Mutating a minibinder against a bacterial thioredoxin-like protein

The target is a bacterial thioredoxin-like fold domain-containing protein.

Target sequence: MTTHILFYRSIFCPRCALARRYLQQLASADSSIRIEEIDILLSPRRAWLDGIRMIPALKVDDQVLSGLHLSKSAIADFISRQKP

Starting binder sequence: RKMELMELIYERMREAARGDEGRMKEYEFYLMALGISDSERLMEKFLKAFEENPNDVHDAYLRALKEVMQ

Modelled complex:
């Protein structure tokens, strides 16, 4: 089973760049993880309708994790909780 | 100058929302996107488009974005 993660970010967001690095590391270690990136500057309405109110943000199904300082362990824990 | 544009955009949004908190929250999301863009040109084009039709903030943003990206 694949865990699909939506990652909301922008190109001018250093905290998003750090979160992306953590996500890439986690995905390289776990082939059940798939990441789709959504640029909120190009797709703000989709992000708004998906319930996103700040970036960086992750969404799996109906669950959202967002914050200024998303640690690798916080991201890993969030993803782990969403696995069947 | 970007701060002055952002303040003016905020004021126009407050006027257009007419106290509707839901509309104002959506406007503030677009204000965040404008701030992240750090583009004076996008802010200027957005302000013009928003003033012409404040009822559809998404359309105003898309029109401004299209104009800047040409």
């Amino acid at each position: 089973m694949t865990t699909h993660i939506l990652f909301y970010r922008s190109i001018f967001c250093p905290r998003c760049a750090l979160a992306r690095r953590y996500l890439q590391q986690l995905a390289s270690a776990d082939s059940s993880i798939r990441i789709e990136e959504i640029d909120i500057l190009l797709s703000p309405r989709r992000a708004w309708l998906d319930g996103i109110r700040m970036i960086p943000a992750l969404k799996v199904d109906d669950q959202v994790l967002s914050g200024l300082h998303l640690s690798k362990s916080a991201i890993a824990d969030f993803i782990s909780r969403q696995k069947p | 100058r970007k701060m002055e544009l952002m303040e003016l955009i905020y004021e126009r949004m407050r006027e257009a929302a007419r106290g509707d908190e839901g509309r104002m929250k959506e406007y503030e999301f677009y204000l965040m996107a404008l701030g992240i863009s750090d583009s004076e040109r996008l802010m200027e084009k957005f302000l013009k488009a928003f003033e012409e039709n404040p009822n559809d903030v998404h359309d105003a943003y898309l029109r401004a974005l299209k104009e800047v990206m040409q």

All structures and binding effects described here are computed, and none has been tested by experiment.

What does L62E do in the binder's helix 4?

Result: It is expected to enhance affinity. The leucine has no consistent target contact, while glutamate just reaches the target's R45. Opposite charges may help, although no salt bridge appears and binder F29 loses contact with target A47. This mutant becomes the running best.

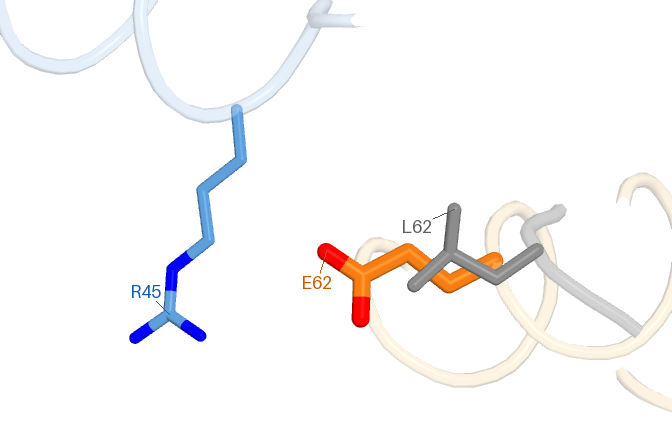
L62E beside target R45, with the old side chain gray, the new one orange and the target's residues blue. Dashes in these pictures mark polar contacts in a single prediction; the text follows the consensus of the predictions, so the two can differ.

What happens when K25G+S37A is added in helix 2?

Result: The pair is expected to enhance affinity. Binder position 25 only grazes target W48 either way, but alanine at 37 settles against target L41, which serine merely brushed. Binder E62 also gains a salt bridge with target R45. A methyl group plausibly suits leucine better than a hydroxyl does, though neither mutation can be credited alone. Both carry forward.

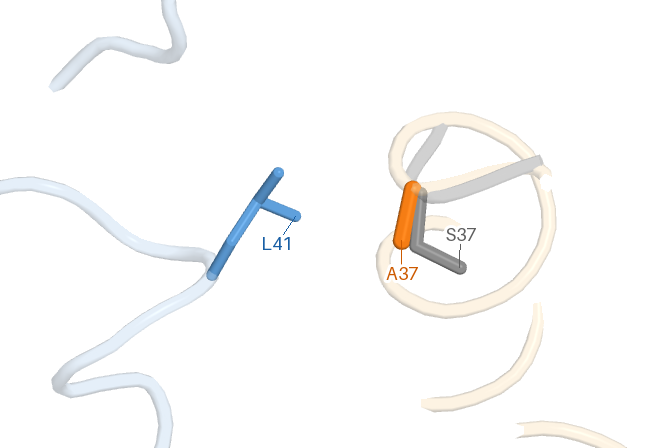
S37A next to target L41.

How does I36Y fare, one position earlier in that helix?

Result: It is expected to reduce affinity. Isoleucine rests on the target's L41 and I55. Tyrosine keeps I55 but trades L41 for target S10 and C13. The larger ring may shift the binder, since its E26 hydrogen bond and H58 packing with target W48 disappear, as does its E62 salt bridge. I36 stays.

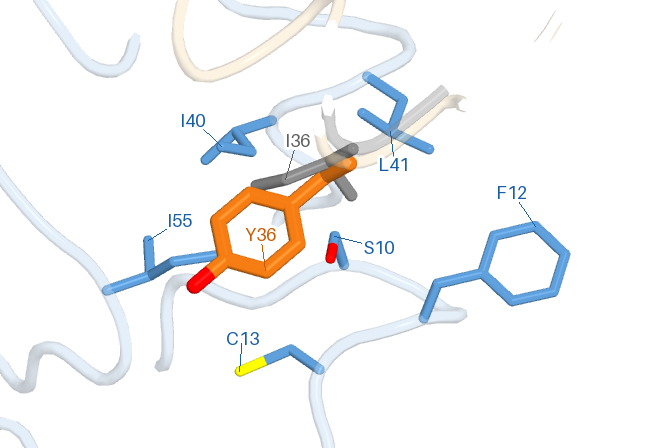
I36Y among target S10, F12, C13, I40, L41 and I55.

What about G25K+H58Y, spanning helices 2 and 4?

Result: This mutant is expected to reduce affinity sharply. In the running best, H58 lies against target R45 and W48, while G25 skims W48. The mutant has no reliable binding pose, so contacts cannot say which mutation is responsible. Neither is kept.

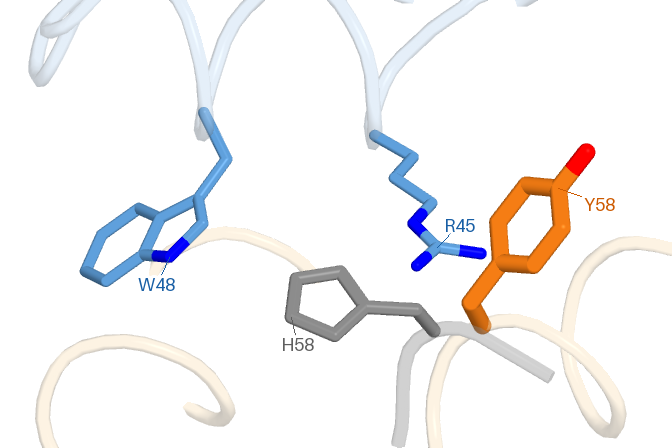
H58Y with target R45 and W48.

What does a negative charge do there, with H58D?

Result: A large reduction in affinity is expected. Aspartate keeps contact with target R45 and forms a salt bridge to it, but loses target W48. The binder also loses the E62 salt bridge and the hydrogen bonds from E26 to target W48 and from Y30 to the target's R45 backbone. The new charge pair seems a poor trade, and H58 remains.

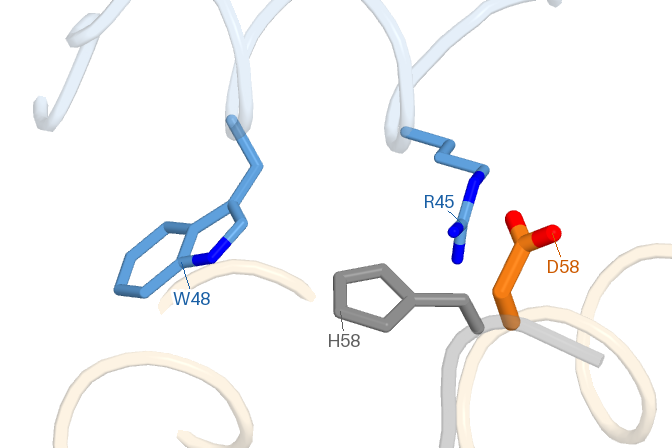
H58D with target R45 and W48.

How does D56G, in the loop before helix 4, affect binding?

Result: It is expected to reduce affinity greatly. Aspartate only brushes target R45, and glycine makes no lasting contact. Yet the binder's E26 and Y30 hydrogen bonds and E62 salt bridge all vanish, suggesting that D56 helps position this part of the interface. It is retained.

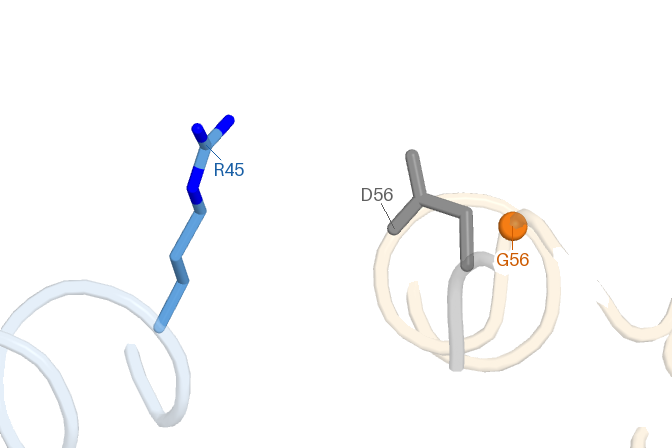
D56G near target R45.

What follows from Y61R in helix 4?

Result: Expected affinity falls steeply. Tyrosine hydrogen-bonds to the backbone of target L41 and sits against target L41 and P44. With arginine, the binder cannot be placed with confidence. A flexible, charged chain is probably a poor substitute for a ring on this nonpolar patch, so Y61 stays.

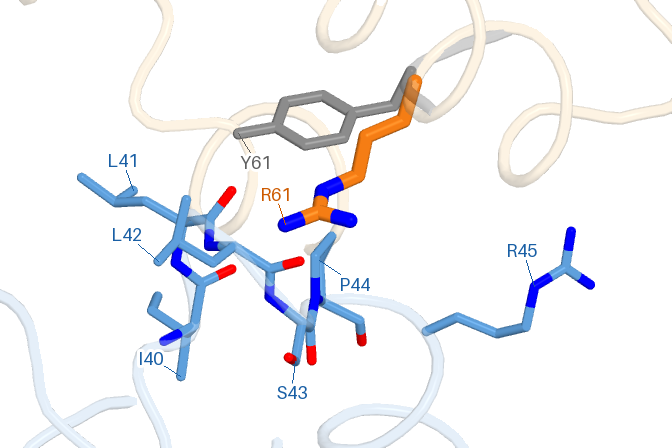
Y61R overlaid on the running best's pose, with target I40, L41, L42, S43, P44 and R45.

What if helix 4 carries H58M?

Result: This is expected to reduce affinity substantially. No dependable pose shows whether methionine can replace histidine against target R45 and W48. Together with the aspartate mutant, this suggests that histidine's compact, polar ring suits the site. The running best is unchanged.

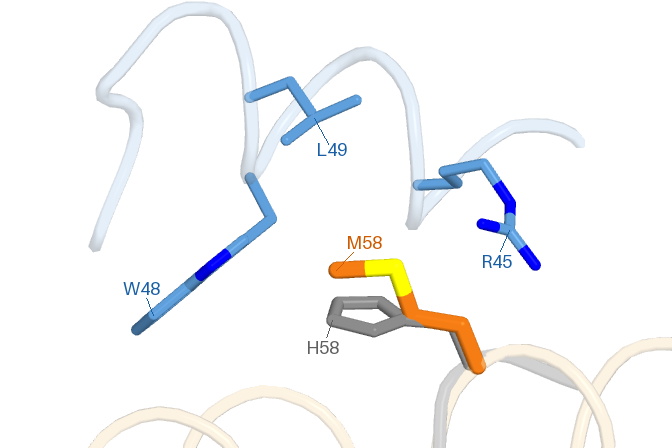
H58M with target R45, W48 and L49.

How does Y30M play out in helix 2?

Result: It is expected to reduce affinity strongly. Methionine still rests on target P44 but cannot make tyrosine's hydrogen bond to the target's R45 backbone. Binder D56 gains a salt bridge with that arginine, apparently too little compensation. Y30 is kept.

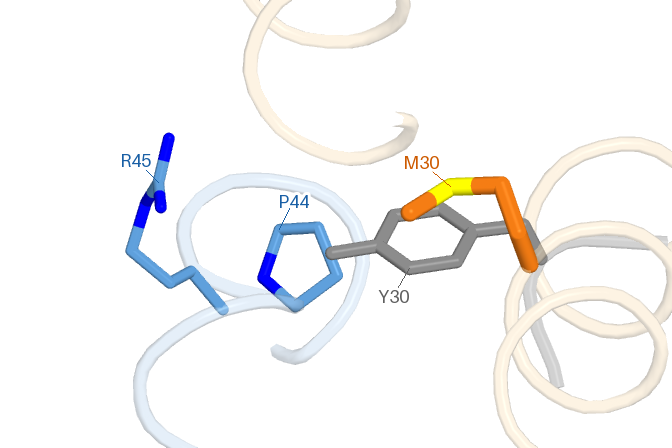
Y30M beside target P44 and R45.

What does A33F do, a turn further along?

Result: A large drop in affinity is expected. Alanine makes only glancing contact with target L41, and the phenylalanine mutant finds no convincing pose. Its bulky, rigid ring may exceed the available space. The mutation is set aside.

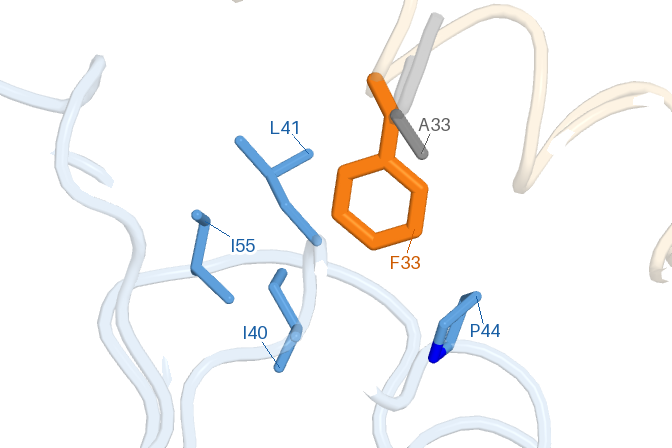
A33F among target I40, L41, P44 and I55.

What comes of F29Q+M32W in the same helix?

Result: Together they are expected to reduce affinity greatly. Binder F29 lies against target P44, W48 and R53, and binder M32 meets target M54. The mutant's placement is uncertain. Losing the ring at 29, adding bulk at 32, or both could be responsible, and neither mutation carries forward.

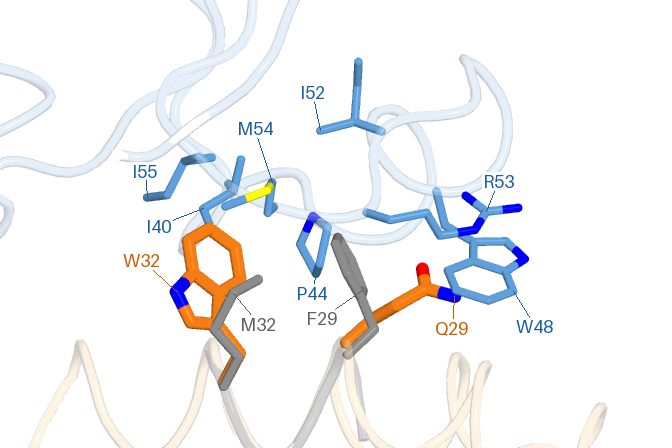
F29Q+M32W overlaid on the running best's pose, with target I40, P44, W48, I52, R53, M54 and I55.

And M69E, near the end of helix 4?

Result: Expected affinity is much reduced. Methionine makes a hydrophobic contact with target L42, while the glutamate mutant has no trustworthy pose. Placing a charge against leucine is likely costly, so M69 remains.

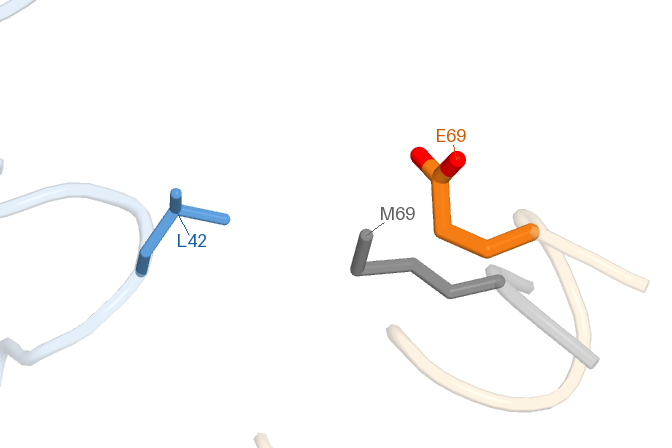
M69E next to target L42.

Back in helix 2, how does Y30L compare?

Result: It is expected to reduce affinity. Like methionine, leucine keeps target P44 but loses the hydrogen bond to the target's R45 backbone, while binder D56 gains a salt bridge to that arginine. Binder E26 also loses its hydrogen bond to target W48. Both substitutions suggest that nonpolar contact alone falls short here, and tyrosine stays.

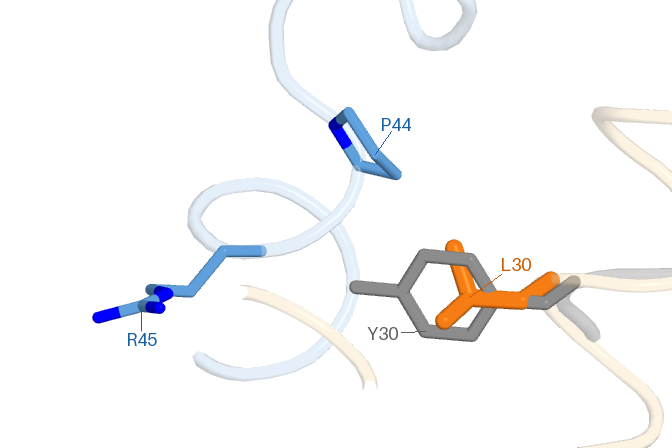
Y30L beside target P44 and R45.

What does the isomer swap L65I do in helix 4?

Result: It is expected to reduce affinity sharply. Leucine nestles against target L42, whereas isoleucine only grazes target L41. The binder's E26 and Y30 hydrogen bonds and E62 salt bridge go too. Branching closer to the backbone may change how the helix seats itself. L65 is retained.

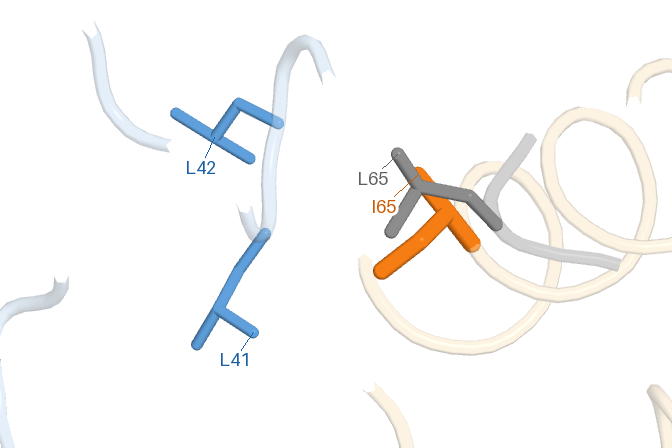
L65I with target L41 and L42.

What about S39N+E62K, in a binder loop and helix 4?

Result: A steep reduction in affinity is expected. Binder S39 has no persistent target contact, while E62 pairs with target R45. Lysine could repel that arginine, but the mutant has no reliable pose and the effects cannot be separated. Both mutations are dropped.

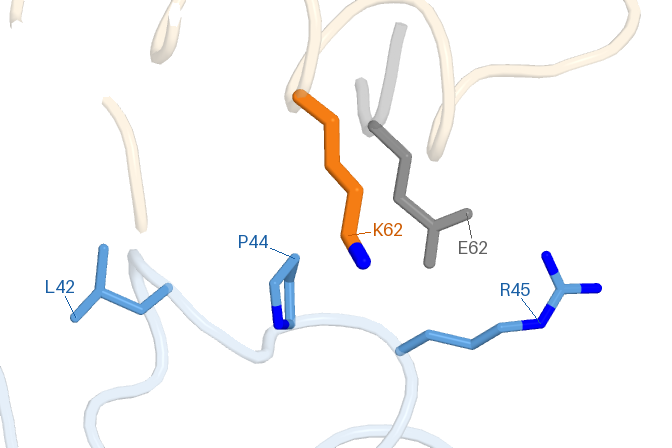
E62K near target L42, P44 and R45.

How does the binder respond to G25V+D56Q?

Result: This pair is expected to reduce affinity greatly. G25 in helix 2 and D56 in the loop only brush target W48 and R45, respectively. Those light contacts do not explain the loss, and the mutant cannot be confidently placed. The running best stands.

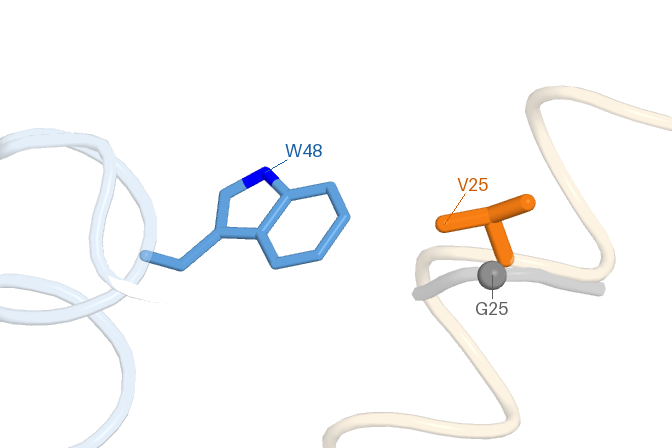
G25V beside target W48.

What happens with A33V in helix 2?

Result: It is expected to enhance affinity greatly. Where alanine scarcely reaches target L41, valine fits against target I40, L41 and P44, and binder F29 gains contact with I40 too. Given the phenylalanine result, this looks like a hydrophobic hollow with room for only a modest side chain. A33V joins the running best.

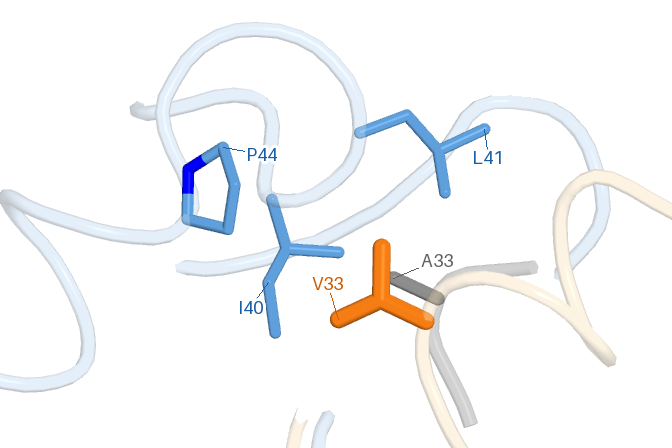
A33V with target I40, L41 and P44.

What does D56W do in the loop before helix 4?

Result: It is expected to reduce affinity. Aspartate's light touch on target R45 gives way to no stable contact, and the binder loses its Y30 hydrogen bond and E62 salt bridge to that residue. As with glycine, the cost seems indirect. D56 stays.

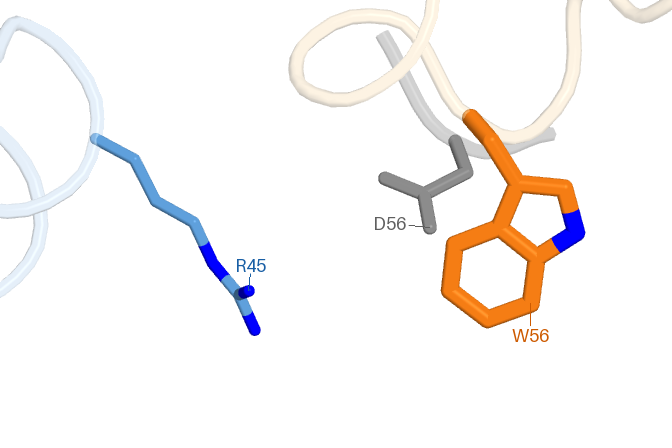
D56W near target R45.

The best design overall carries K25G+A33V+S37A+L62E. It has a confidently modeled interface and is expected to bind far more tightly than the starting binder.

Final binder sequence: RKMELMELIYERMREAARGDEGRMGEYEFYLMVLGIADSERLMEKFLKAFEENPNDVHDAYERALKEVMQ

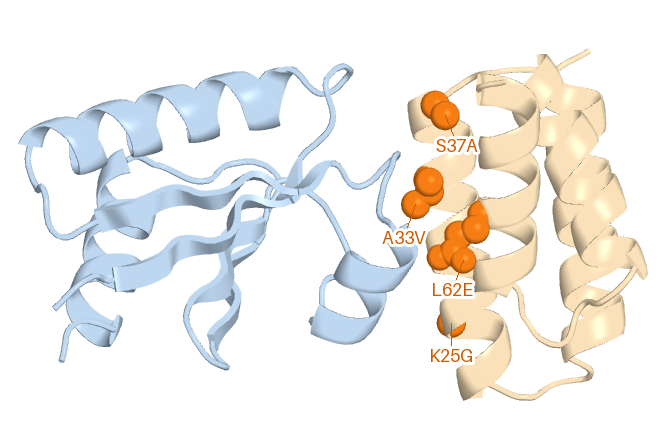
The final complex, with the target pale blue, the binder pale orange and side chains that differ from the start as orange spheres.

The predictions favor a binder that covers the target's I40, L41, L42 and P44 with closely fitted nonpolar side chains. On binder helix 2, that means valine at 33 and isoleucine at 36, alongside F29 and A37, with M32 reaching target M54. On helix 4, L65 and M69 cover target L42, while Y61 supplies both a ring against target P44 and a hydrogen bond to the target's L41 backbone.

Around target R45 and W48, the predictions favor a polar network: hydrogen bonds from binder E26 and Y30, histidine at 58 and glutamate at 62, apparently supported by aspartate at 56. They disfavor large rings at 33 or 36, charged replacements at 58, 61 or 69, isoleucine at 65 and loss of the tyrosine at 30. Replacing D56 is also best avoided, even though it hardly touches the target.